# Fitting an antibody to a mixed surface on ThiS

A surface that mixes hydrophobic and charged side chains poses a double problem: a binder must shield the greasy groups from water while leaving the charges solvated or paired. The site here, formed mostly by loops of the sulfur carrier protein ThiS from Natrialbaceae, is such a surface. The binder is an antibody Fv. All structures and changes in binding described here come from computation, and none has been measured.

Target sequence: MQVTCELYGPLREAAGGKSHDREVDADATVGDVFKSLADESPELEQLLFDDDGFSESVTVMQNGRNVVFEDGPETPVADGDVLAASPPAEGG

Starting design: VH: QITLKESGPTLVKPTQTLTLTCTVSGFSLTEYQVNWIRQPPGKALEWLGVINTKGNTHYNAAFMSRLTITKDNSKNQVVLTMNNMDPVDTATYYCARMGAPGEPFAMDYWGQGTLVTVSS VL: DIQMTQSPSSLSASVGDRVTITCKASQDVSIDVAWYQQKPGKAPKLLIYDASSRYTGVPDRFSGSGYGTDFTFTISSLQPEDIATYFCQQLFYAPATFGQGTKLEIK

Binder residues are marked VH or VL, and numbering is sequential along each chain. Each round is compared with the parent, the best design so far.

## The CDRs around target V68 and F69

Round 1 makes VH Q33W/F105V, and predicted affinity decreases sharply. In the parent, VH Q33 hydrogen-bonds to the backbone of target V68 and E70 and touches F69, while VH F105 lies against target R65 and F69. The variant cannot be placed reliably, so neither edit can be singled out.

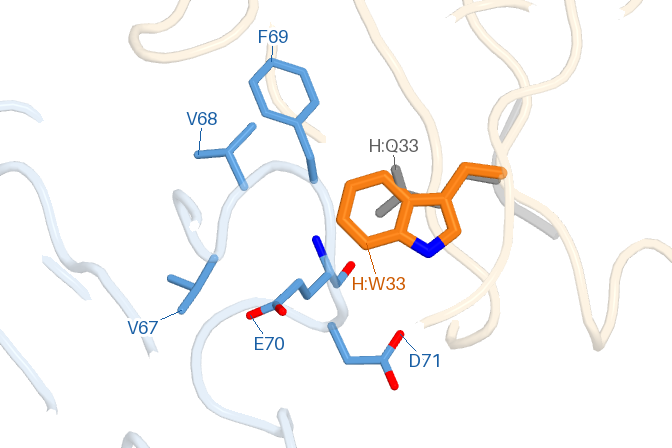
VH Q33W is overlaid on the parent's pose near target V68, F69 and E70, with the old side chain gray, the new one orange and target residues blue. Dashes in these pictures mark polar contacts in a single prediction; a bond that most other predictions lack is treated as absent in the text.

In round 2, VH T53V/H58W is strongly disfavored by the calculation. Valine lacks the hydroxyl with which VH T53 bonds to target D71, and tryptophan may crowd target V68, where VH H58 rests. Without a dependable model of the complex, both explanations remain inferences.

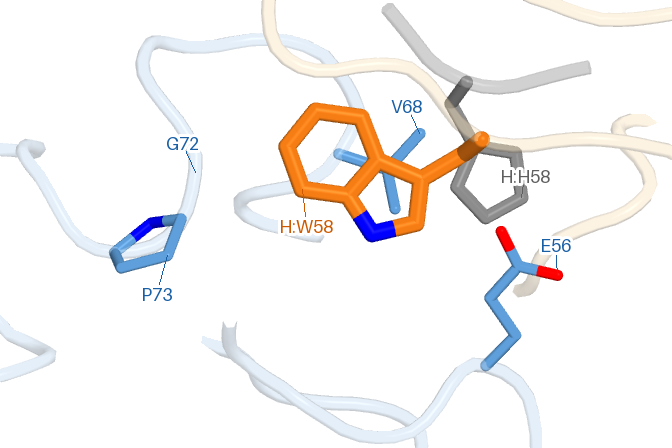
VH H58W is shown with target E56, V68, G72 and P73.

Round 3 pairs VH F105H with VL A96F, giving a large decrease in predicted affinity. Both original residues contact target F69. A more polar ring at one position and added bulk at the other could spoil that fit, though the new arrangement is uncertain.

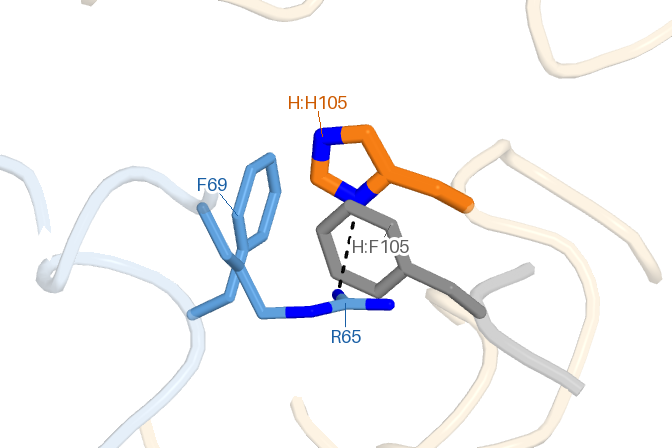
VH F105H appears beside target R65 and F69.

Round 4 tries VL D32E/L91Y/A94G, which the calculation heavily disfavors. In the parent, VL D32 and L91 only graze target G64 and F69, respectively, and VL A94 sits against target V68. Glycine removes that methyl group, but no trustworthy placement emerges to separate the edits' effects.

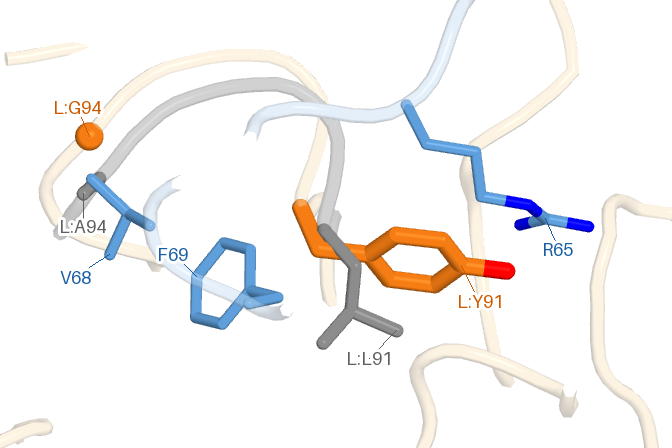
VL A94G and L91Y are overlaid on the parent's pose near target R65, V68 and F69.

## CDR-L3 beside target M61

With VH F105E and VL F92Y in round 5, predicted affinity falls steeply. Glutamate puts a charge where a ring met target R65 and F69, and tyrosine adds a hydroxyl near target M61. Burying the charge could be costly, but the variant's binding geometry is unresolved.

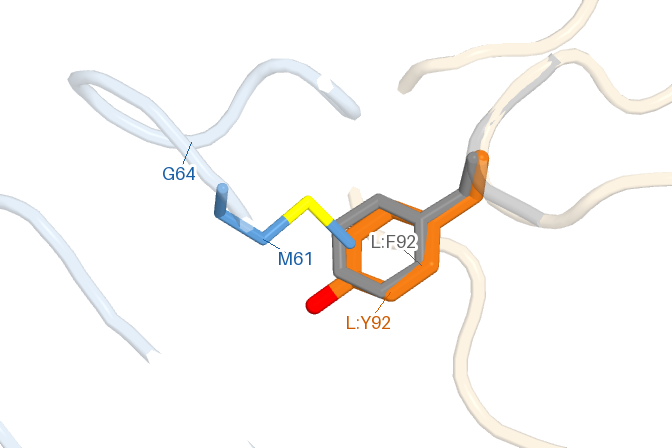
VL F92Y is overlaid on the parent's pose beside target M61 and G64.

Round 6 makes VL F92H alone, and predicted affinity increases. Histidine keeps both the contact with target M61 and the backbone hydrogen bond to target N66, so these contacts do not explain the gain. The edit is carried forward.

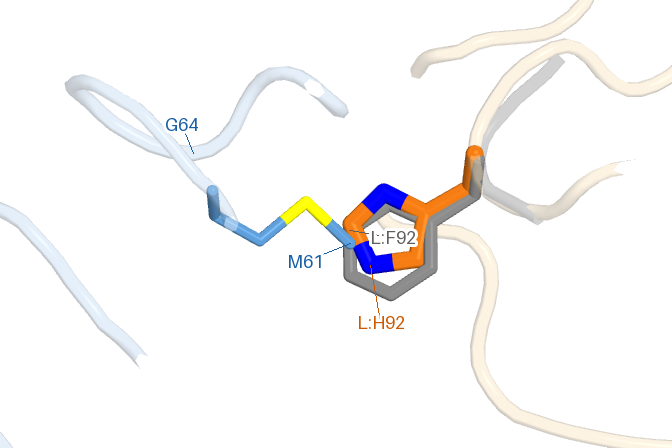
VL F92H is shown with target M61 and G64.

## VH side chains facing target F69

Round 7 combines VH N35Y/T53V with VL A96G and is strongly disfavored. VH Y35 reaches target F69 more fully than asparagine does, but VL G96 and VH Q33 lose their packing there. Hydrogen bonds from VH T53 to target D71 and from VH N56 to target E74 also disappear. New contacts, including VL L91 with target F69, apparently fail to compensate.

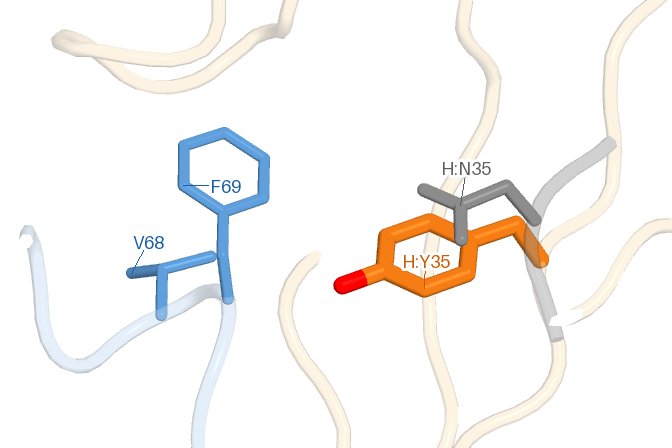
VH N35Y appears with target V68 and F69.

In round 8, VH M98W decreases predicted affinity. Either side chain meets target F69, and VH M64 gains a contact with target E56. Flexible methionine may fit beside the target's ring more easily than a rigid indole.

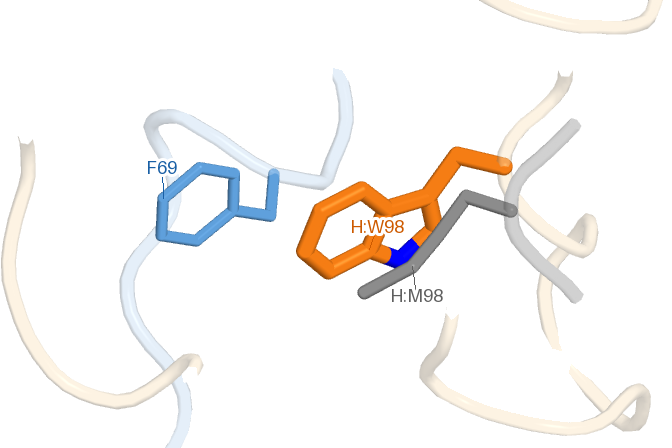
VH M98W is shown next to target F69.

## CDR-L3, CDR-H1 and CDR-L1

The edit in round 9, VL Y93L, is disfavored by the calculation. In this parent, tyrosine spans target T59 and A89, whereas leucine reaches only T59. VL Q27 also loses its contacts with target A89 and E90, and VH N56 its bond to target E74. The ring's reach probably matters.

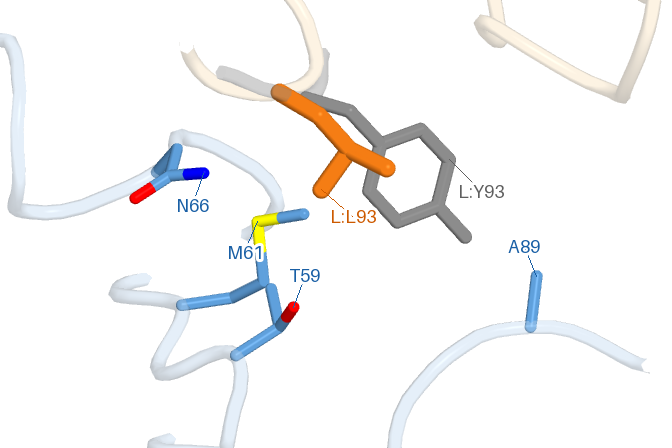
VL Y93L appears among target T59, M61, N66 and A89.

Round 10 introduces VH Q33F, and predicted affinity decreases. Phenylalanine lies against target F69 and E70 without glutamine's hydrogen bonds to the backbone, and a salt bridge between VL D50 and target R65 is lost. An aromatic ring may be too bulky here, which would also fit round 1.

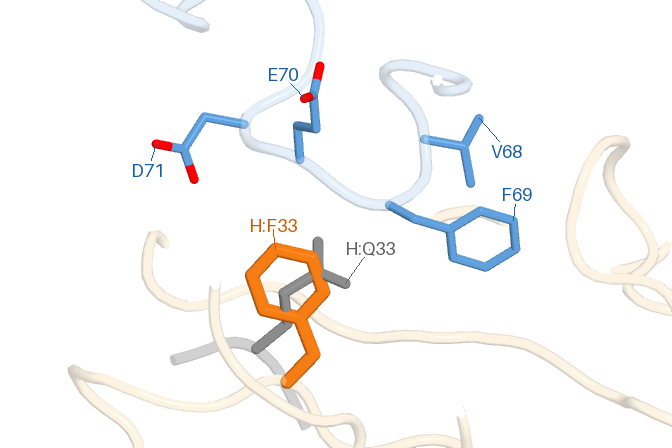
VH Q33F is shown with target V68, F69, E70 and D71.

VL Y93T, in round 11, brings a large decrease in predicted affinity. Threonine merely brushes target T59, N66 and F69, replacing tyrosine's close fit against T59 and A89. Together with leucine, it suggests that the penalty grows as this side chain shrinks.

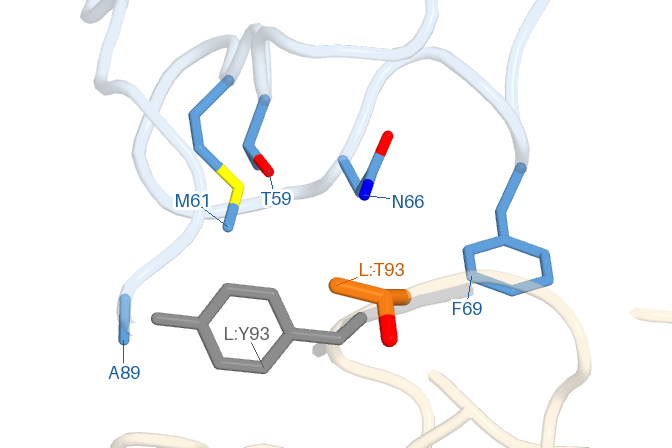
VL Y93T appears among target T59, N66, F69 and A89.

Round 12 tests VL Q27D and leaves predicted affinity about the same. The shorter aspartate gives up close contact with target A89 and E90, along with a hydrogen bond to the E90 backbone. These interactions near the target's C terminus seem to contribute little. The parent keeps glutamine.

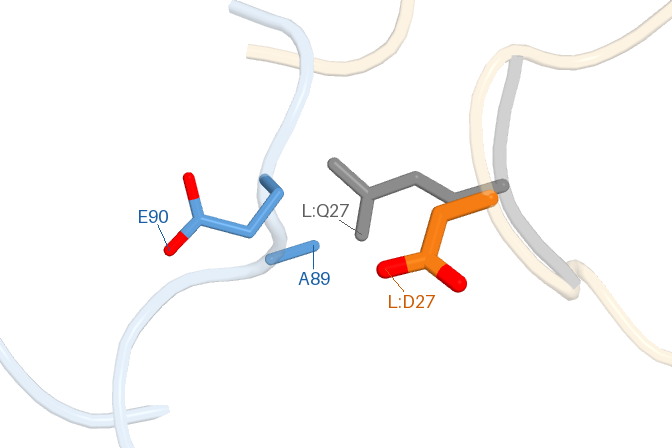
VL Q27D is shown beside target A89 and E90.

In round 13, VL H92L is disfavored. Leucine preserves the contact with target M61 and the backbone bond to N66. Elsewhere, VL Y93 gains target M61 and VH M64 gains target E56, but VL D50 loses its salt bridge to target R65. A flat ring may suit VL position 92 better than a branched chain.

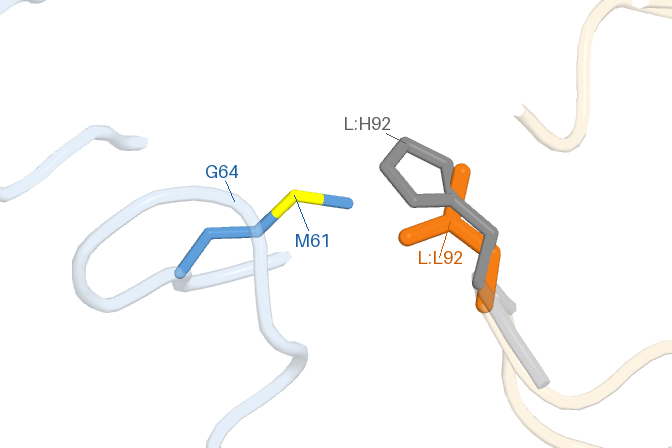
VL H92L appears with target M61 and G64.

Round 14 joins VH Q33V to VL H92F, and predicted affinity increases. Valine forgoes glutamine's hydrogen bonds and nestles against target F69 and E70, while VL F92 keeps histidine's contacts. Target R65 trades its salt bridge with VL D50 for hydrogen bonds to the backbone of VH G99 and E103. Both edits pass into the parent.

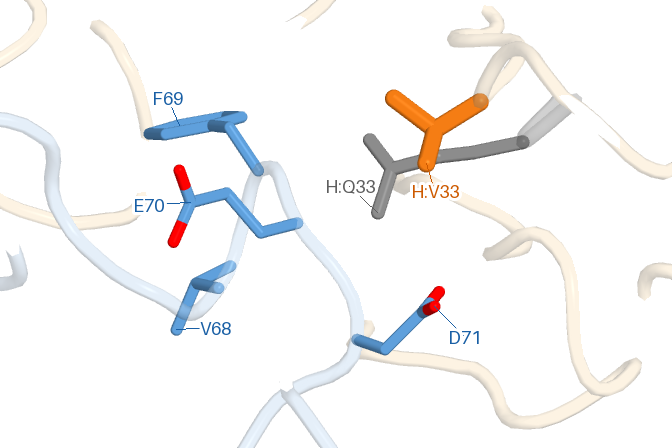
VH Q33V is shown with target V68, F69, E70 and D71.

Round 15 applies VL F92H to this new parent, with essentially no change in predicted affinity. Contacts with target M61 and N66 persist, and VL I2 gains one with target A89. Since either ring now serves, the previous gain probably comes from VH Q33V, whose compact side chain may fit where aromatics do not. The parent retains VL F92.

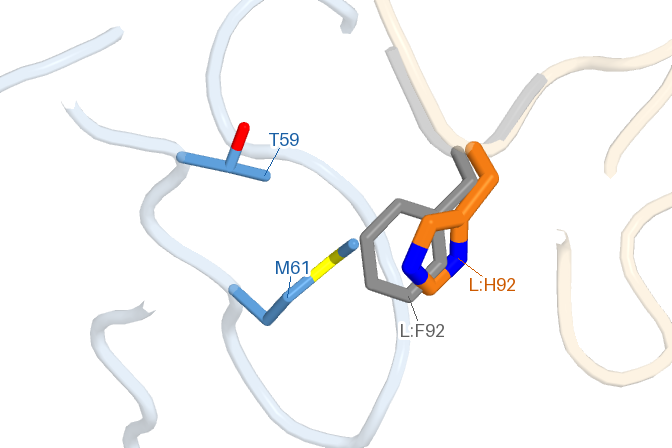
VL F92H appears beside target T59 and M61.

## CDR-H2 along target V68 to E74

Round 16 combines VH N52W/N56G with VL F92H and is favored by the calculation. Where VH N52 meets only target D71, tryptophan covers V68, D71, G72 and P73 and hydrogen-bonds to the V68 backbone. VH G56 gives up the bond to target E74 but may make room for the indole. VL H92 keeps its predecessor's contacts, VL D32 and D50 form salt bridges with target R65, and VH W47 gains target V68. Meanwhile VH V33 loses its contacts with target F69 and E70, and VH K54 its contact with target D71. The gain belongs to the edits as a set, and all are kept.

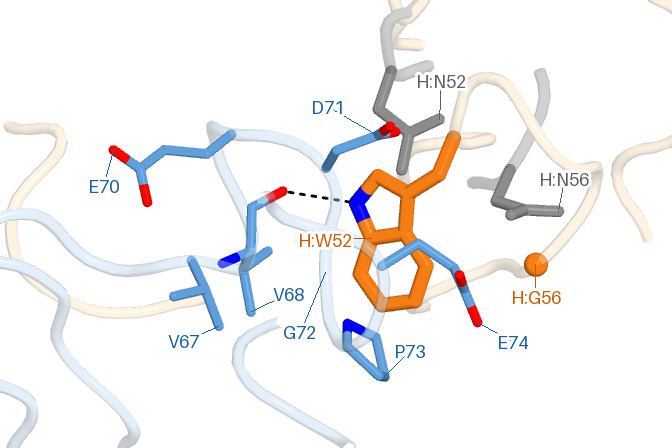
VH N52W/N56G is shown with target V68, D71, G72, P73 and E74.

## The whole interface

The round 16 design is the best overall, with a confidently modelled interface and a predicted affinity far above the start's. It carries VH Q33V/N52W/N56G and VL F92H.

Final design: VH: QITLKESGPTLVKPTQTLTLTCTVSGFSLTEYVVNWIRQPPGKALEWLGVIWTKGGTHYNAAFMSRLTITKDNSKNQVVLTMNNMDPVDTATYYCARMGAPGEPFAMDYWGQGTLVTVSS VL: DIQMTQSPSSLSASVGDRVTITCKASQDVSIDVAWYQQKPGKAPKLLIYDASSRYTGVPDRFSGSGYGTDFTFTISSLQPEDIATYFCQQLHYAPATFGQGTKLEIK

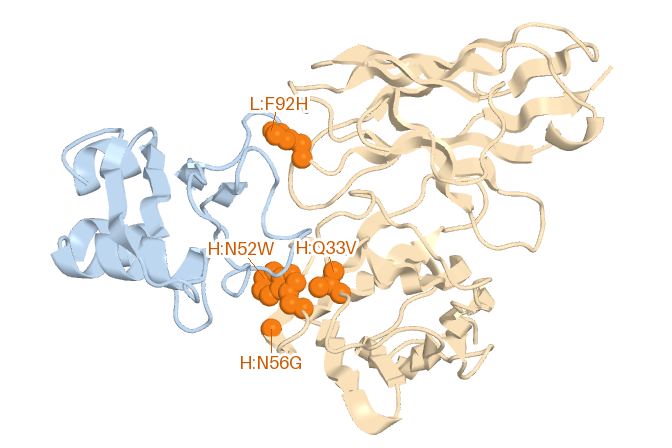
The final complex has the target in pale blue, the binder in pale orange and the side chains that differ from the start as orange spheres.

The predictions favor a hydrophobic enclosure for target V68 and F69, built from VH W47 and F105, VL L91, and the small VL A94 and A96. They also favor a long aromatic side chain at VL 93 to span target T59 and A89, histidine or phenylalanine at VL 92 beside target M61, and compact valine at VH 33. In the best model, VH W52, accompanied by G56, covers the target loop, VH T53 hydrogen-bonds to target D71, and VL D32 and D50 pair with target R65.

The calculation disfavors phenylalanine at VH 33, tryptophan at VH 98, leucine at VL 92 and shorter side chains at VL 93. Replacing VH F105, VH T53 or the CDR-L3 alanines also looks risky, although that evidence comes only from combined edits. Around target F69, the predictions favor a snug fit over added bulk.